Sequence changes in an antibody Fv modelled against a bacterial HigA family addiction module antidote protein

Target, HigA family addiction module antidote protein: MLPKHREPSHPGEILQDILEGAEITQQEAADRMGMPFQRVNSIVRRRRGVTADTALLLSALTKTTPEFWLNVQSTWDLWHALRARGGKVPRIRAIA

Starting Fv, with the heavy chain (HC) and light chain (LC) each numbered sequentially: VH: EVQLVESGGGLVQPGGSLRLSCAASGFTLGNFTISWVRQAPGKGLEWVSVIWHDGKTKYADSVKGRFTISRHNSKNTLYLQMNSLRAEDTAVYYCARFQINSAVWGQGTTVTVSS VL: DIVMTQSPSFLSASVGDRVTITCRASQGNKDLKVAWYQQKPGKAPKLLIYAASNLQSGVPSRFSGSGSGTEFTLTISSLQPEDFATYYCQQNQRGLPKTFGQGTKLEIK

Every structure and outcome here reflects a computer model's reading of the interface, and none comes from an experiment.

1. The first round combines HC N31F, F32W and T33K. Predicted affinity falls sharply, and the model cannot place the variant reliably. In the starting design, these CDR-H1 residues meet a helical face of the target: HC N31 rests on target I14 and F68, HC F32 lies against target E13, I14 and D17, and HC T33 hydrogen bonds to target D17. Enlarging all three may crowd this face, although no single change can be blamed. The starting sequence remains the working design.

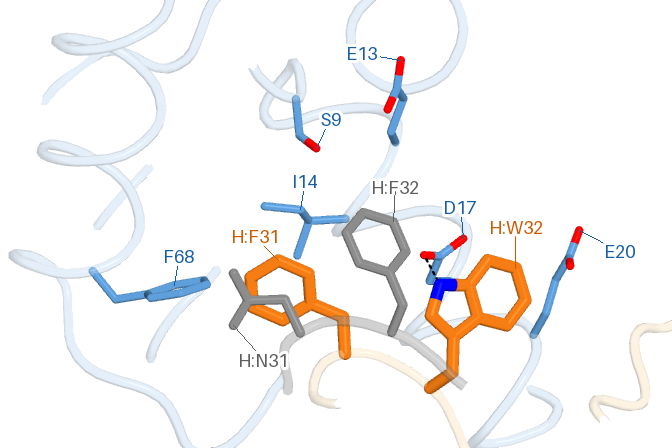
HC F32W and N31F near target E13, I14, D17 and F68, with old side chains in gray, new ones in orange and target residues in blue. These views use one predicted model apiece and draw its polar contacts as dashes; the text follows the consensus of the predictions, so the two can differ.

2. With HC N31Y, T33R and F98L, predicted affinity rises. HC Y31 keeps the contacts with target I14 and F68 and extends to V72, a nonpolar patch suited to an aromatic ring. HC R33 retains the backbone hydrogen bond to target D17, adds salt bridges to D17 and E20, and reaches G21. HC L98, like the phenylalanine it replaces, only grazes the target. Wider packing and complementary charge probably account for the gain, though their shares are unknown. All three changes enter the working design.

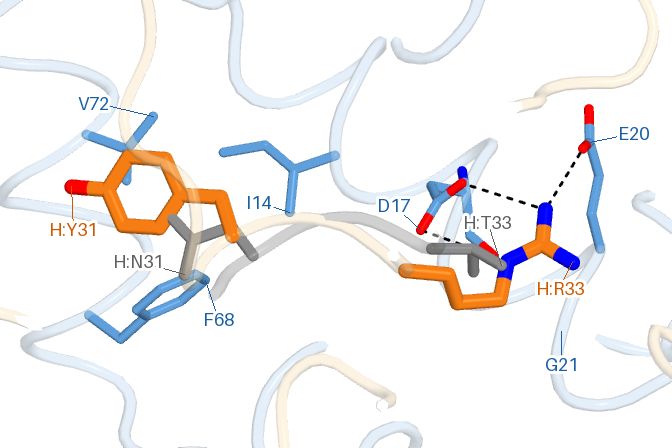
HC T33R and N31Y with target I14, D17, E20, G21, F68 and V72.

3. HC F27A and D54H are paired with LC R94F. The result is a steep fall in predicted affinity, with no dependable model of the complex. LC R94, in CDR-L3, had formed a salt bridge with target E23, which phenylalanine cannot make. HC F27 and D54 had only brushed target S9 and K63, respectively, so any harm from replacing them may be indirect. The changes are dropped.

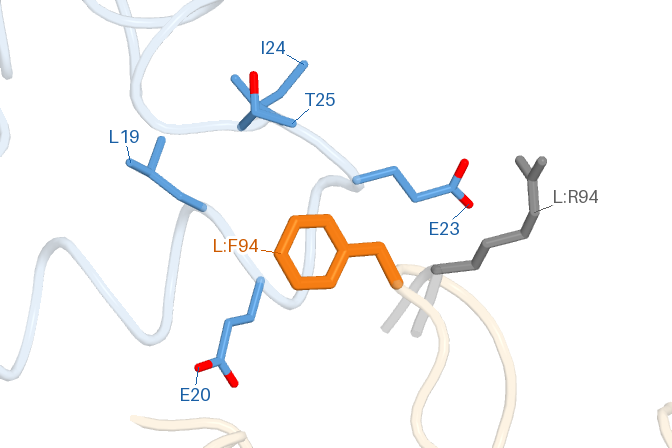
LC R94F beside target E20, E23 and T25.

4. HC R33H, LC N92S and LC K98R together bring a large fall in predicted affinity. The variant's position on the target is uncertain. Neither LC residue had a persistent target contact, which directs suspicion to HC 33. Histidine is shorter than arginine and mostly neutral, so it is unlikely to replace the salt bridges to target D17 and E20. The working design is unchanged.

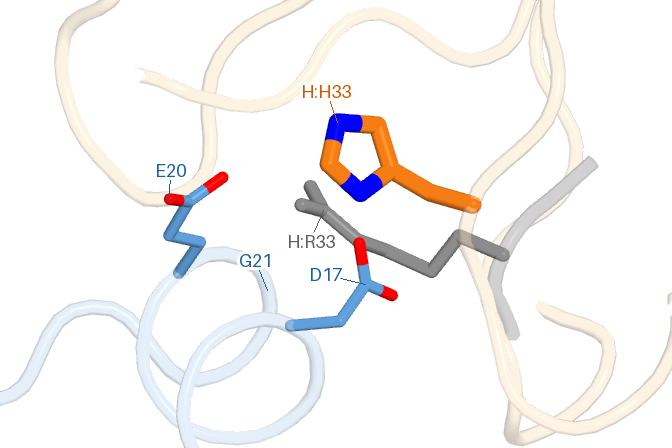
HC R33H facing target D17, E20 and G21.

5. Two neighboring CDR-H3 changes, HC R97F and L98D, make predicted affinity fall heavily. No trustworthy arrangement of the complex emerges. HC R97 had paired with target E13, while HC L98 sat at the edge of target D17. Removing a positive charge and adding a negative one beside this acidic helix is plausibly unfavorable on both counts. Neither change is kept.

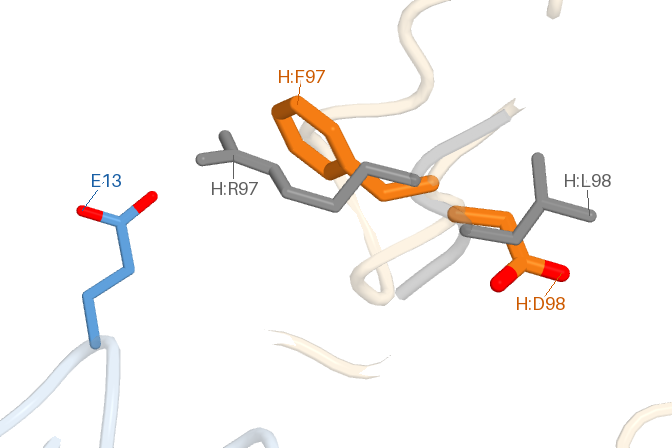
HC R97F and L98D near target E13, with the variant overlaid on the working design's pose.

6. This round joins HC Y31G and R33H with LC R94M. Predicted affinity falls far below that of the working design, and the binding geometry is unresolved. Glycine has no side chain to cover target I14, F68 and V72. The other changes remove the arginines that paired with target D17, E20 and E23. Packing and charge complementarity are probably lost together, and the variant is set aside.

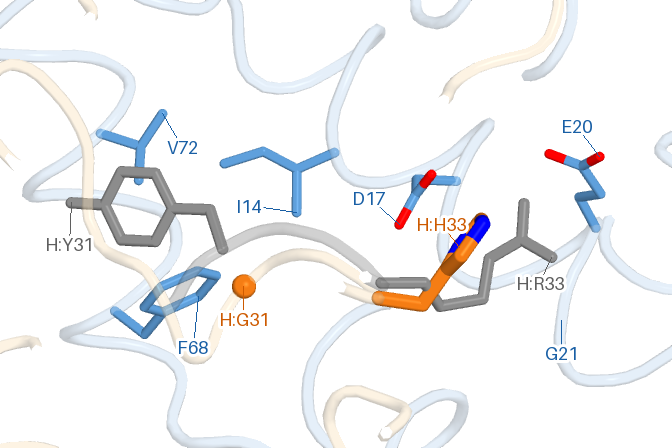
HC R33H and Y31G with target I14, D17, E20, F68 and V72.

7. HC I100K and LC K30R give a rise in predicted affinity. HC K100, in CDR-H3, touches target E20 and hydrogen bonds to it through the backbone, just as isoleucine did, while LC 30 has no lasting contact before or after. Elsewhere, HC H53 gains a hydrogen bond to the backbone of target T62, and HC D54 a salt bridge to target K63. HC Q99 and N101 lose hydrogen bonds to target E13 and Q16, respectively. Added positive charge may suit the acidic helix, but the local contacts do not explain the gain. Both changes are carried forward.

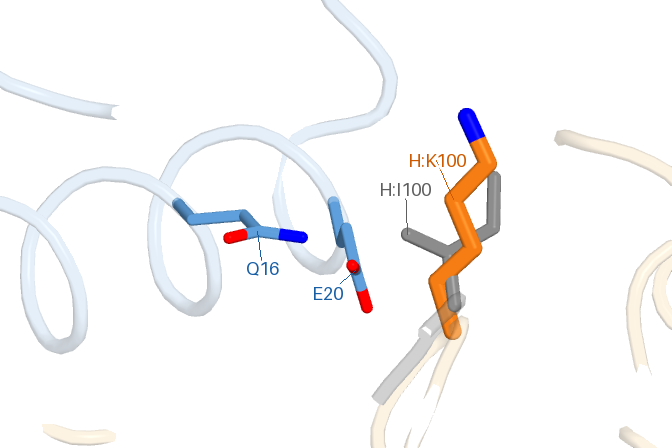
HC I100K next to target Q16 and E20.

8. When HC K100R accompanies LC R94F, predicted affinity falls. HC R100 preserves the backbone hydrogen bond to target E20 but no longer packs against it. LC F94 spreads over target E20, E23 and T25, giving up the arginine's hydrogen bond to the E23 backbone. An uncharged ring may be a poorer partner for this acidic edge, although either change could be responsible. The working design stays as it is.

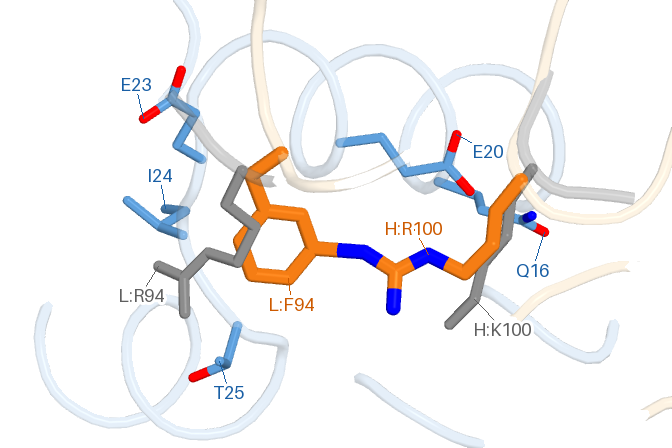
LC R94F and HC K100R with target Q16, E20, E23 and T25.

9. Under HC H53I and LC G95P, predicted affinity falls markedly. HC I53, in CDR-H2, still contacts target I18 and adds F68, but its side chain cannot hydrogen bond to the backbone of target T62. The adjacent salt bridge from HC D54 to target K63 also disappears. LC P95 rests on target G21 and E23 without the backbone hydrogen bond that glycine made to E23. The extra nonpolar contact apparently fails to repay these polar losses, and both changes are discarded.

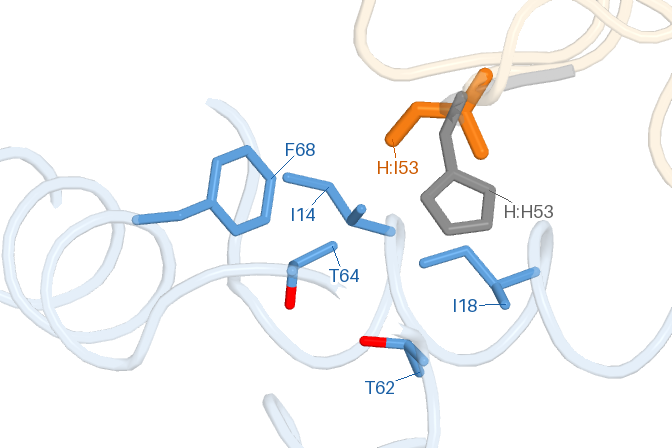
HC H53I among target I14, I18, T62, T64 and F68.

10. HC G26F, F27L and K56S come next, and predicted affinity rises. HC G26 had only skimmed target R6, whereas phenylalanine packs against this loop residue, as aromatic rings often do with arginine. HC L27 and S56 make no sustained contact. HC Y31 now reaches target S9 and HC Q99 hydrogen bonds to target D17, while HC W52 largely withdraws from target G21 and HC R33 loses its bond to the D17 backbone. The new ring is a plausible contributor, though it is not tested alone. The working design takes all three changes.

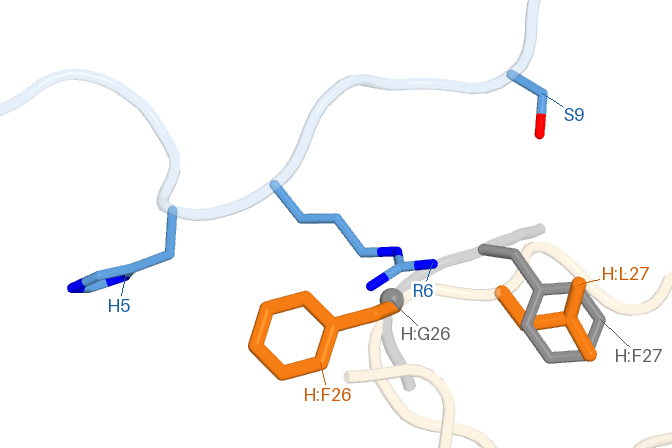
HC G26F and F27L alongside target H5, R6 and S9.

11. The combination of HC F26Q, HC Y31M and LC N92R produces a large fall in predicted affinity. HC Q26 still touches target R6, and HC M31 covers target I14, F68 and V72 but misses S9. LC R92 loses the hydrogen bond that asparagine was making to target E20 and forms no stable replacement, despite its complementary charge. Flexible side chains may fit these surfaces less well than rings, but the modest contact differences only partly explain the result. None of the changes is retained.

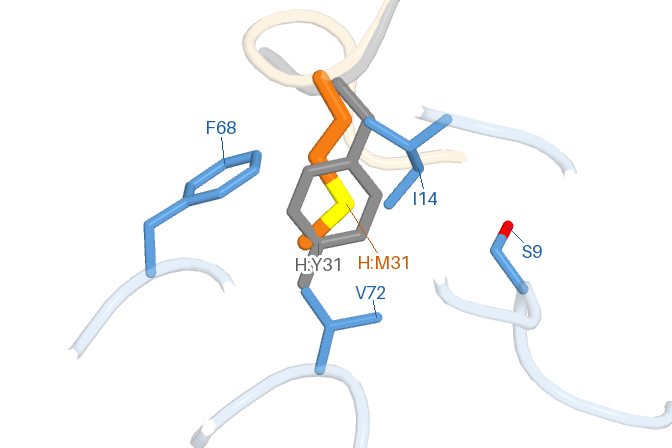
HC Y31M against target S9, I14, F68 and V72.

12. For HC Y31R with F32W, predicted affinity falls steeply. The model finds no convincing placement. Arginine would bring a charge to the largely nonpolar patch of target I14, F68 and V72. Tryptophan may be too bulky where HC F32 fits against target E13, I14 and D17, which would agree with round 1, although neither round isolates it. The working design keeps both original rings.

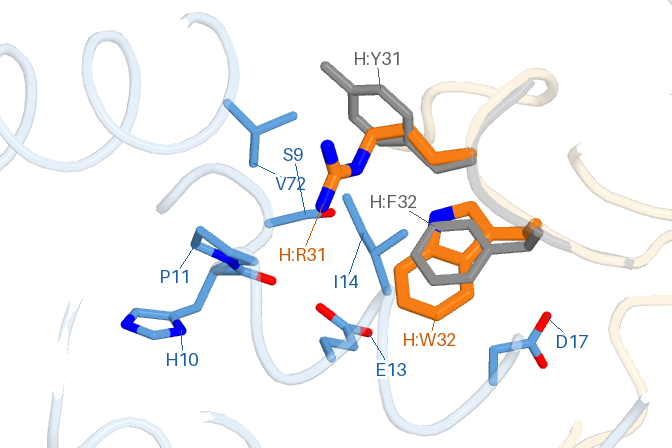
HC F32W and Y31R near target S9, E13, I14, D17 and V72, with the variant overlaid on the working design's pose.

13. Changing CDR-H1 with HC G30P, F32V and R33L makes predicted affinity fall sharply. The complex cannot be modelled with confidence. Valine offers less surface than phenylalanine to target E13, I14 and D17, and leucine cannot form salt bridges with D17 and E20. Proline may also constrain the loop where HC G30 passes close to target F68. The variant is not taken forward.

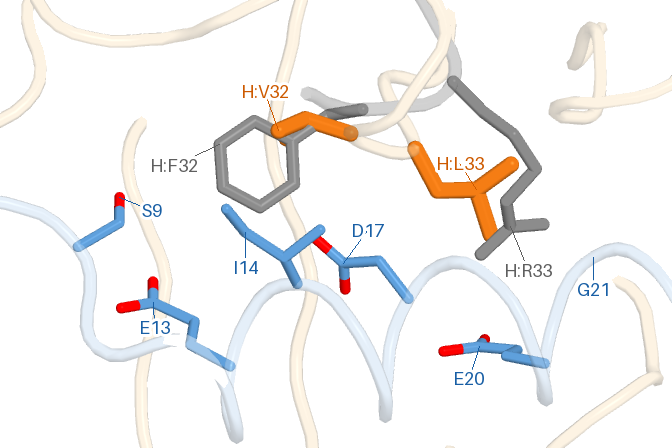
HC R33L and F32V with target E13, I14, D17, E20 and G21.

14. HC R33S and K100V lead to a substantial fall in predicted affinity. HC S33 hydrogen bonds to target D17, much as the starting threonine did, but forms no salt bridges and does not reach E20 or G21. HC V100 keeps the lysine's contacts with target E20. Farther away, the links from HC H53 and D54 to target T62 and K63 are lost. Removing positive charge from the acidic helix, particularly at HC 33, is the likely cause. Both changes are rejected.

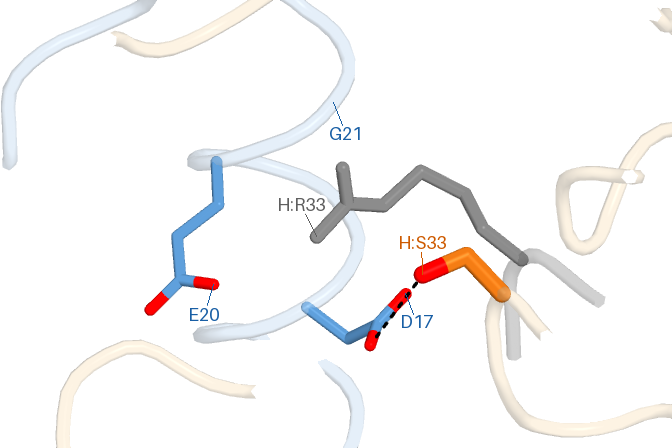
HC R33S opposite target D17, E20 and G21.

15. With HC Y31I, W52S and H53L in place, predicted affinity falls by a wide margin. HC I31 touches target I14 and F68 but no longer S9 or V72. HC S52 gives up a marginal contact with target G21. HC L53 retains target I18 while losing the hydrogen bond to T62, and the salt bridge from HC D54 to target K63 goes too, as in round 9. Reduced coverage and weaker polar anchoring probably both contribute. The working design is left unchanged.

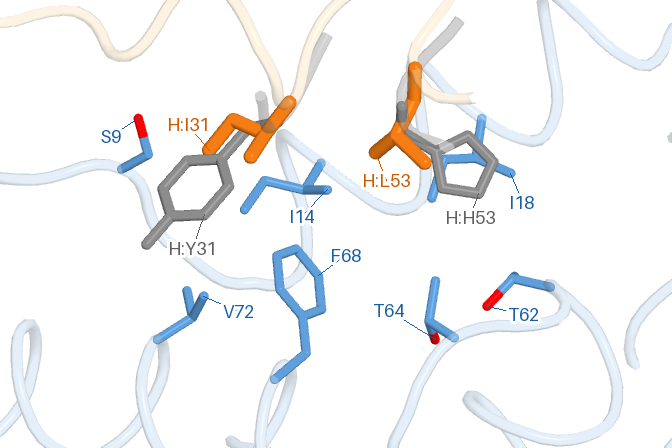
HC Y31I and H53L with target S9, I14, I18, T62, F68 and V72.

The best design is the one from round 10, with a confidently modelled interface and a predicted affinity far above that of the start. It carries HC G26F, F27L, N31Y, T33R, K56S, F98L and I100K, together with LC K30R.

Final sequence: VH: EVQLVESGGGLVQPGGSLRLSCAASFLTLGYFRISWVRQAPGKGLEWVSVIWHDGSTKYADSVKGRFTISRHNSKNTLYLQMNSLRAEDTAVYYCARLQKNSAVWGQGTTVTVSS VL: DIVMTQSPSFLSASVGDRVTITCRASQGNRDLKVAWYQQKPGKAPKLLIYAASNLQSGVPSRFSGSGSGTEFTLTISSLQPEDFATYYCQQNQRGLPKTFGQGTKLEIK

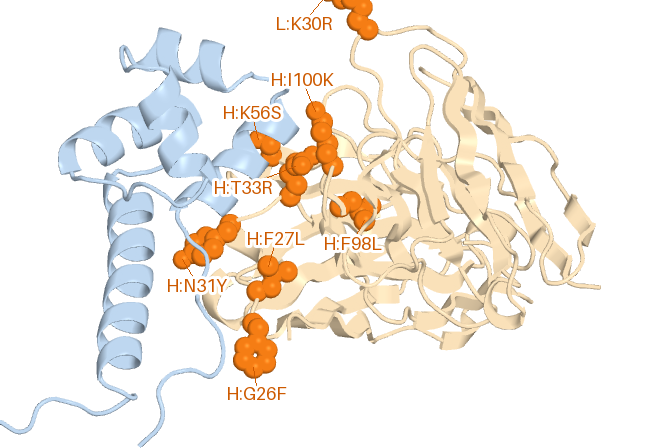
The whole final complex, with the target in pale blue, the Fv in pale orange and side chains that differ from the start as orange spheres.

The predictions favor a binder that meets the target's acidic helix with positive charge and covers the adjoining nonpolar patch with aromatic rings. Arginine at HC 97 pairs with target E13, and arginine at HC 33 spans target D17 and E20. HC Q99, the HC K100 backbone and LC N92 add hydrogen bonds to that same acidic pair. Tyrosine at HC 31 covers target S9, I14, F68 and V72, phenylalanine at HC 32 fits along the helix, and phenylalanine at HC 26 meets target R6. In CDR-H2, histidine at HC 53 combines packing on target I18 with a hydrogen bond to the T62 backbone, while aspartate at HC 54 pairs with target K63.

Because every round combines changes, each preference is an inference. The predictions argue against replacing the arginines at HC 33 and 97, adding negative charge beside the acidic helix, giving up the tyrosine at HC 31, enlarging or shrinking HC F32, and putting a purely nonpolar side chain at HC 53.